# Mutating a minibinder against Na(+)-translocating NADH-quinone reductase subunit B

The starting design is an 82-residue helical minibinder that rests its third and fourth helices against its target, Na(+)-translocating NADH-quinone reductase subunit B from Alteromonadales (the sequence may represent one domain). All structures and effects are computed, by comparing predicted interfaces, and none is measured.

Target: MEVTMQLSEIKLAISQQTKHPTIISYADSNHYLLGVEDLRGNFYSVRNKAGKQLSLHSIKQAEVLLKQQGIHYAMIEIQTAYDEMIGNSSASHYHYRVEF

Starting design: SDEEIEEIRRELRALRDDAESVDLEKVVAFARRVVEKYGEFVTDLRVVEPAFRKGPRRAAIHMSIMLLNELLRELKERRANQ

Predicted structure:
Amino acid sequence: MEVTMQLSEIKLAISQQTKHPTIISYADSNHYLLGVEDLRGNFYSVRNKAGKQLSLHSIKQAEVLLKQQGIHYAMIEIQTAYDEMIGNSSASHYHYRVEF
Amino acid sequence: SDEEIEEIRRELRALRDDAESVDLEKVVAFARRVVEKYGEFVTDLRVVEPAFRKGPRRAAIHMSIMLLNELLRELKERRANQ
């Protein structure tokens, strides 16, 4: 298994509590990404068999997949559009934890 | 129902046209009623509520749009399957 992250790898990746299961929602998309985020803020996305990022249409879909791996929480990361004339894109970045 | 689908479309248009004027608490209350009726979207609703309660308004607007689109998709699928 090279540099791609598979769904089955998430539980091991979070086992040392240095990475967290993460669901990302970007302002300009109609889908969610699933993966892990480390303490430095790096995101490692789950990829499908074609090597592309796994794309989900609902949080429910992410919940089902995570529960199949024995995982009952995730960090939600919301990246919203912000006034680009100000140039502060970090102000549009919102995180929180959900349990399920 | 067709009425719920049209109401979702109306709310999405309002958010697209003038999000600052939209009563997000009303949108979430409507979404909660739909979720409770069908029961399958509790997790999606739980994601929206924290953004609404504690997040910046732009995050709440974004997640409301995502929730409404998912509800619309699910309602259209249910209608097609019935």

Binder helix 3 lies against target I59, K60, E63, I76 and Y96. Helix 4 crosses target S25, A27, Y32 and I78, and the loop between the helices reaches target Y94. All mutations below are in the binder.

## 1. P50E/M66R

P50 in helix 3 contacts target Y96, and M66 in helix 4 lies against target N30, H31 and Y32. Predicted binding is stronger with this pair, which is carried forward.

E50 keeps the Y96 contact, while R66 hydrogen-bonds to target S25 and the backbone of S29 and H31. Binder E40 gains a salt bridge with target K60, although binder V47 loses a backbone hydrogen bond to Y96. Removing proline may relax the helix, but neither mutation can be credited alone.

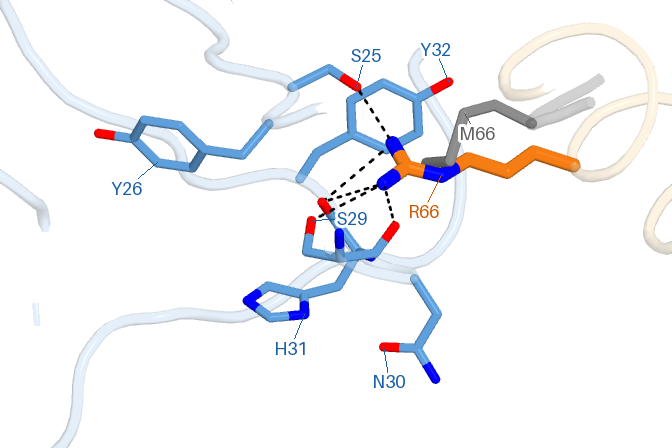
M66R near target S25 and S29 to Y32, with the old side chain gray, the new one orange and target residues blue. Only one of the repeated predictions is pictured each time, with dashes for its possible hydrogen bonds; the description keeps to bonds found in a majority of the models.

## 2. T43F/H62V

T43 in helix 3 hydrogen-bonds to target E63 and touches I59 and V98; H62 in helix 4 contacts target A27. Predicted binding is far weaker, and the binder has no reliable placement. Phenylalanine cannot replace the hydroxyl's bond and may crowd the site, though valine could also contribute.

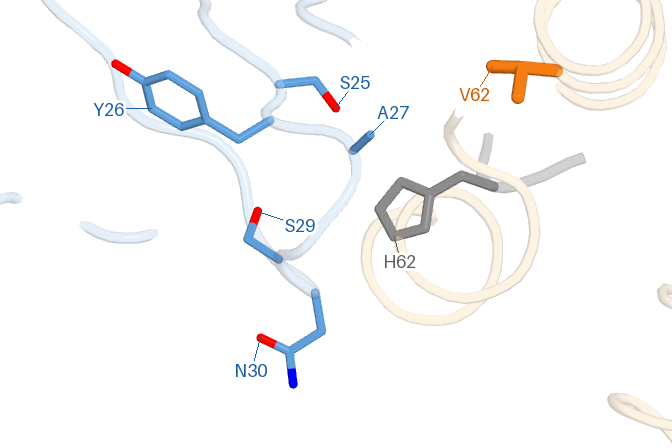
H62V near target S25, A27 and N30, with the variant laid onto the earlier pose.

## 3. G55A

Loop residue G55 only grazes target Y94 and Y96. With alanine, predicted binding becomes much weaker and no dependable pose emerges. Such marginal contacts do not explain this, but the turn may need a backbone conformation or close approach that glycine permits.

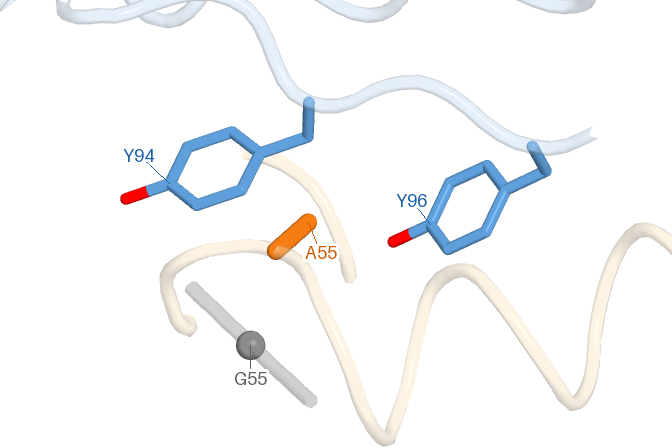
G55A beside target Y94 and Y96, superimposed on the earlier pose.

## 4. R58D/R66M

R58, early in helix 4, contacts target T80 and Y82, and R66 bonds to target S25, S29 and H31. The variant has stronger predicted binding and becomes the best design so far.

D58 touches only T80, the restored M66 returns to target N30, H31 and Y32, and binder A59 gains contact with target I78. The arginine's hydrogen bonds thus appear dispensable. Aspartate may stabilize the start of the helix, although its effect is not isolated.

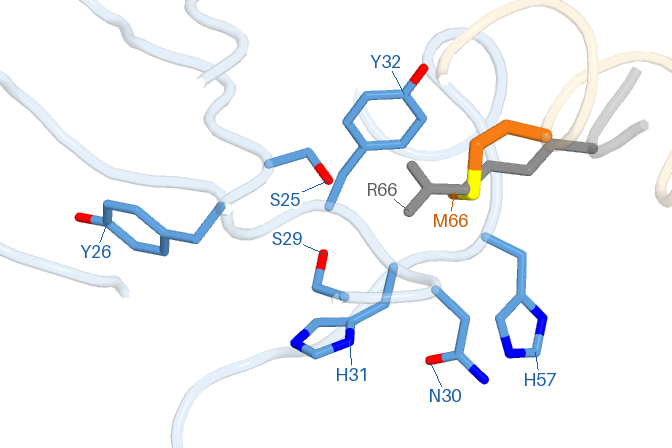
R66M beside target S25, N30, H31 and Y32.

## 5. P56Y

P56 in the loop rests on target Y94. Tyrosine makes predicted binding stronger and is retained.

Y56 contacts the same residue, and binder H62 gains contact with target A27. These contacts say little about the cause; releasing proline's backbone constraint may let the loop settle better.

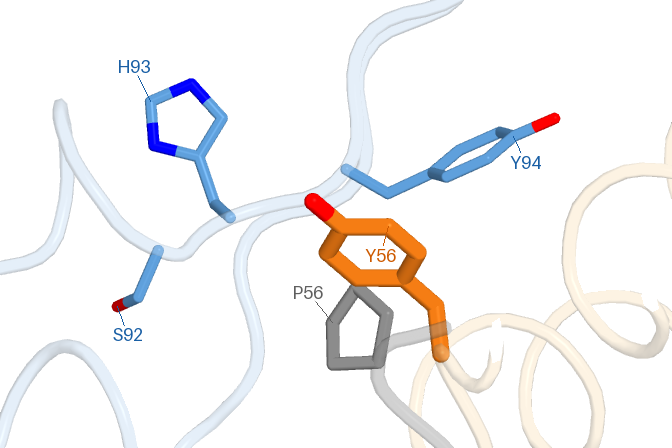
P56Y next to target S92, H93 and Y94.

## 6. T43Y/Y56V

T43 bonds to target E63 and touches V98, while Y56 lies on target Y94. Far weaker binding is predicted, with no trustworthy pose. Both variants with an aromatic residue at 43 lose their placement, suggesting limited room there, but each includes another mutation.

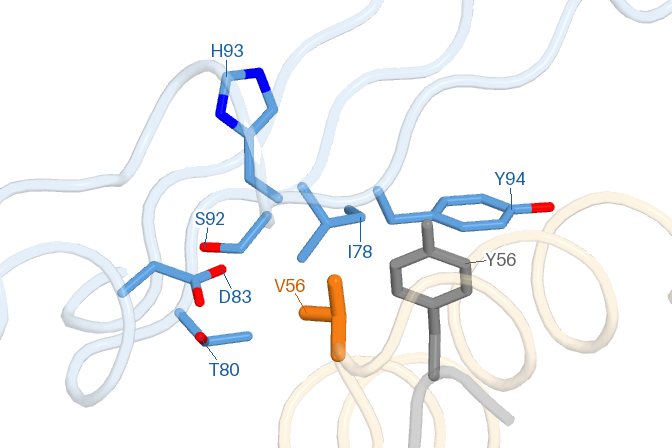
Y56V near target I78, T80 and Y94, overlaid on the earlier pose.

## 7. D44T

D44 in helix 3 touches target I59 and hydrogen-bonds to the backbone of I59 and K60. This single change leaves predicted binding much weaker.

T44 still touches I59 but makes neither bond. Binder V47 also loses target I59, Y94 and V98, and new contacts elsewhere, including binder E70 bonding to target Y32, do not compensate. The carboxylate probably caps exposed backbone amides at the start of the target helix, holding binder helix 3 in position.

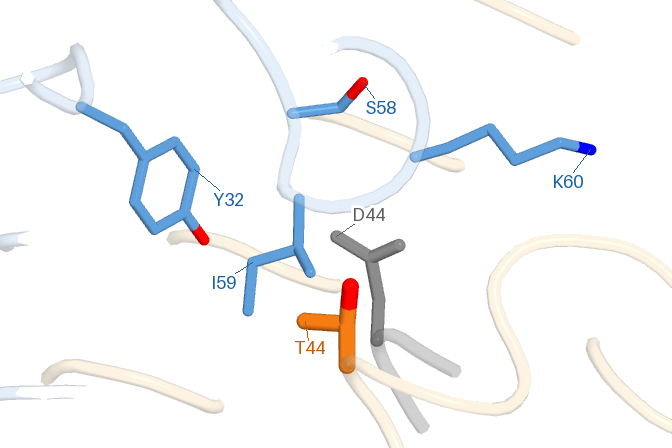
D44T beside target S58, I59 and K60.

## 8. H62I

H62 hydrogen-bonds to target S25 and contacts A27 and I78. Predicted binding is essentially unchanged, so histidine stays.

I62 gives up the bond and sits against target I78 and T80. Nonpolar packing may offset the lost polar contact. This tolerance also makes T43F the likelier cause of the loss in variant 2.

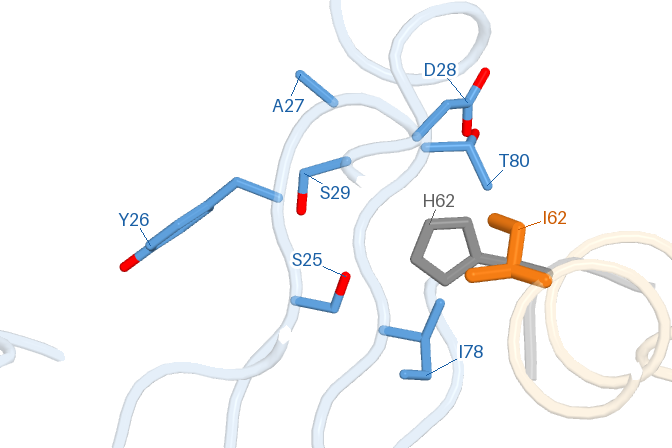
H62I among target S25, A27, I78 and T80.

## 9. F41V/A59F

F41, in the loop before helix 3, covers target S58 and K60; A59 in helix 4 fits against target I78 and Y94. Together the mutations give far weaker predicted binding and an uncertain placement. Valine may leave a gap, phenylalanine may overfill a space suited to alanine, or both.

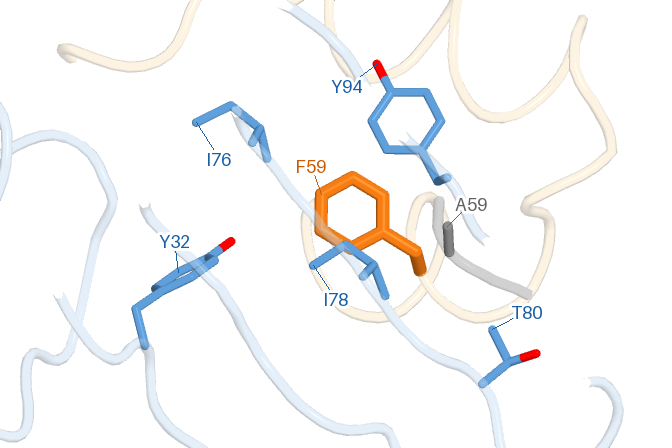
A59F near target Y32, I78 and Y94, laid onto the earlier pose.

## 10. E40Q/R73P

Loop residue E40 forms a salt bridge with target K60, and R73 in helix 4 just brushes target H57. Predicted binding turns out much weaker, without a credible pose. Glutamine removes a charge pair, while proline probably disrupts the helix; this variant cannot separate the two.

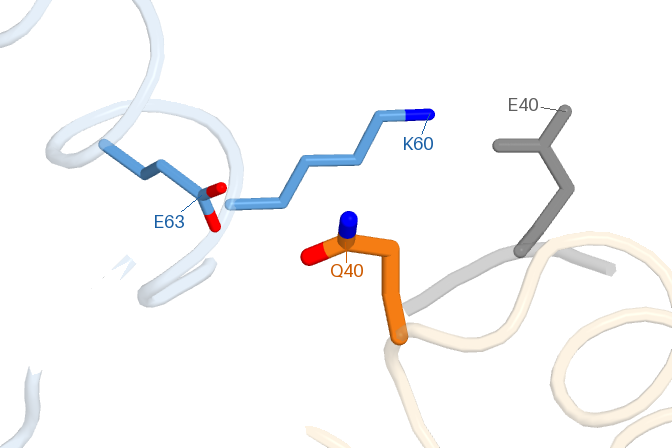
E40Q near target K60 and E63, superimposed on the earlier pose.

## 11. E50N

E50 lies against target Y94 and Y96. Asparagine leaves predicted binding about the same and is not adopted.

N50 keeps both contacts and adds a hydrogen bond to Y94. The negative charge seems unnecessary, and the new bond may merely replace one to water.

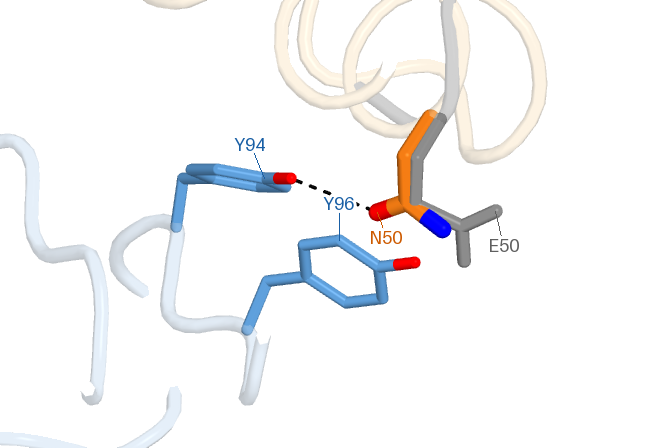
E50N beside target Y94 and Y96.

## 12. E50N/Y56L

E50 touches target Y94 and Y96, and Y56 also meets Y94. Predicted binding holds roughly level, and the best design so far stands.

N50 again bonds to Y94, and L56 maintains the loop's contact with it. Because E50N alone is neutral, position 56 apparently does not need an aromatic ring.

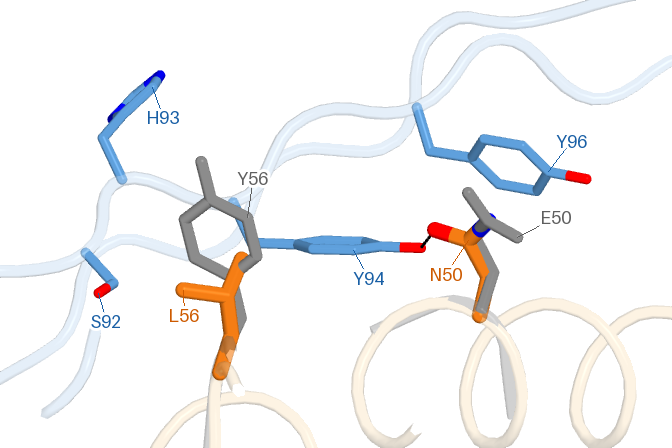
E50N and Y56L near target S92, H93, Y94 and Y96.

## 13. E40Q/Y56A

E40 pairs with target K60, and Y56 contacts target Y94. There is no appreciable change in predicted binding, and neither mutation is kept.

Q40 hydrogen-bonds to K60, and even A56 reaches Y94. A neutral partner for the lysine seems sufficient, which implicates R73P in variant 10. The tolerance of alanine likewise suggests that P56Y helps by removing proline, and points toward T43Y in variant 6.

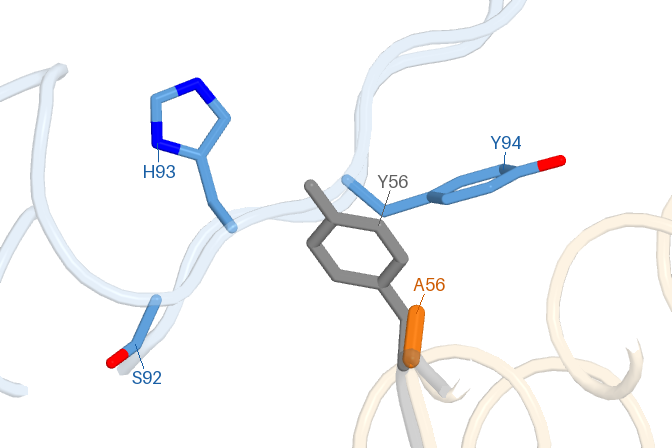
Y56A next to target S92, H93 and Y94.

## 14. D58Q/H62Y

D58 touches target T80; H62 bonds to target S25 and contacts A27 and I78. Weaker binding is predicted for this pair.

Q58 leaves T80 and only skims target A27, while Y62 shifts to the target loop from A27 to N30. Binder R46 loses its hydrogen bond to the backbone of target E99, and binder V47 loses target Y94 and Y96. The larger ring may displace the binder, though losing aspartate could also matter.

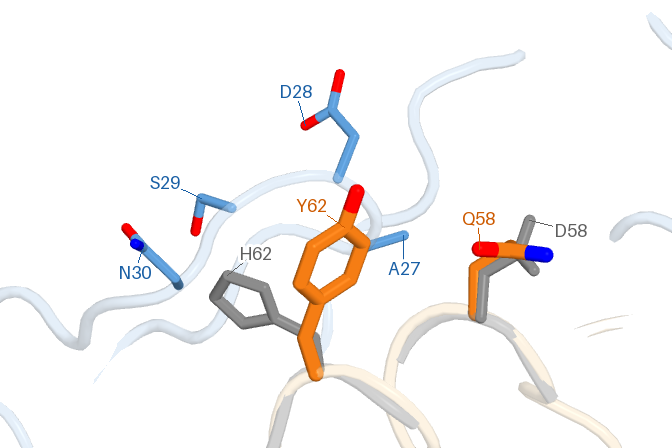
H62Y and D58Q with target A27 to N30, the old binder laid onto the new pose.

## 15. F41S

F41 rests against target S58 and K60. Serine makes predicted binding far weaker, leaving no reliable pose. The ring probably shields the lysine's aliphatic stem and may also support the binder's own fold. A small side chain could do neither, so F41V might alone account for variant 9.

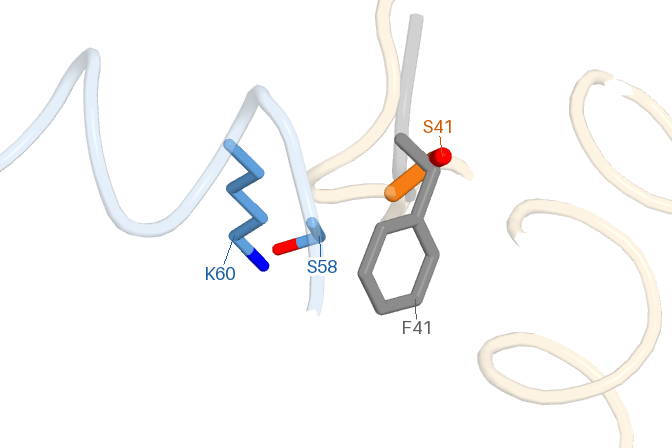
F41S beside target S58 and K60, overlaid on the earlier pose.

## 16. V47A/E70R

V47 in helix 3 sits among target I59, I76, Y94, Y96 and V98, and E70 in helix 4 touches target H57. The prediction is of much weaker binding, with the placement unresolved. Alanine probably underfills this hydrophobic pocket, but the charge reversal may contribute.

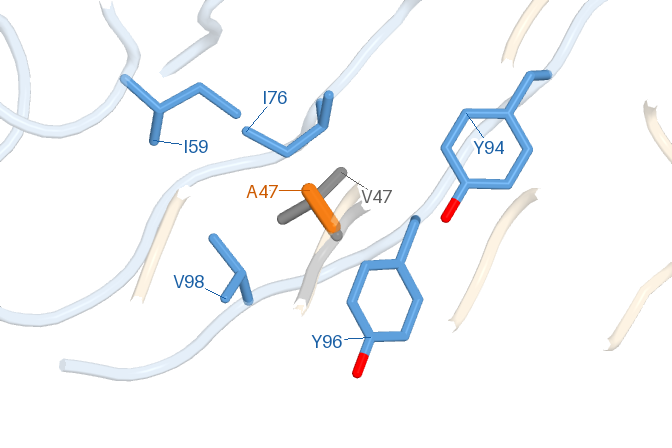
V47A among target I59, I76, Y94, Y96 and V98, laid onto the earlier pose.

## What the target favors

Variant 5 is the best overall, carrying P50E/P56Y/R58D with methionine restored at 66. Its interface is confidently modelled, and its predicted binding is far stronger than that of the starting design.

Final design: SDEEIEEIRRELRALRDDAESVDLEKVVAFARRVVEKYGEFVTDLRVVEEAFRKGYRDAAIHMSIMLLNELLRELKERRANQ

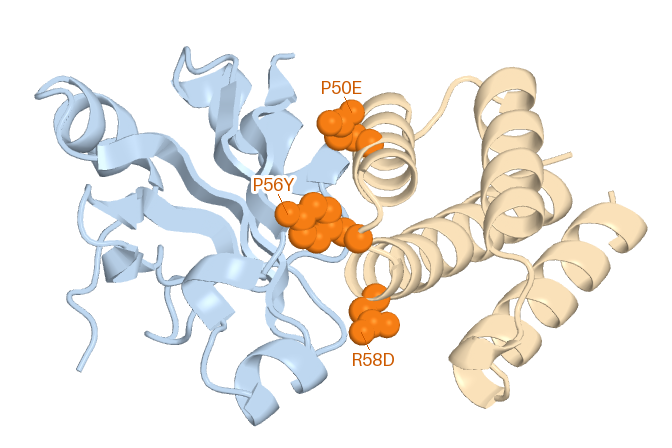
The final complex, with the target pale blue, the binder pale orange and side chains that differ from the start as orange spheres.

The predictions favor three binder residues most clearly: aspartate at 44 to engage the backbone of target I59 and K60, phenylalanine at 41 over target S58 and K60, and glycine at 55 in the turn. Paired mutations suggest, less firmly, valine at 47 for the target's hydrophobic pocket, and a small hydroxyl-bearing residue at 43 for target E63. Alanine at 59 fits against target I78 and Y94, although its replacement is never tested alone.

Other binder positions allow more choice. Glutamate or glutamine at 40 can meet target K60, and glutamate or asparagine at 50 can lie on target Y94 and Y96. Position 56 accepts tyrosine, leucine or alanine, and 62 accepts histidine or isoleucine. Aspartate at 58 and methionine at 66 are favored together over arginines.

The predictions argue against proline at 56 and probably at 73, against shrinking 41 or 47, and tentatively against aromatic residues at 43, 59 or 62. Added hydrogen bonds do not by themselves ensure stronger predicted binding, whereas the larger losses that retain a pose come with V47 slipping from its pocket.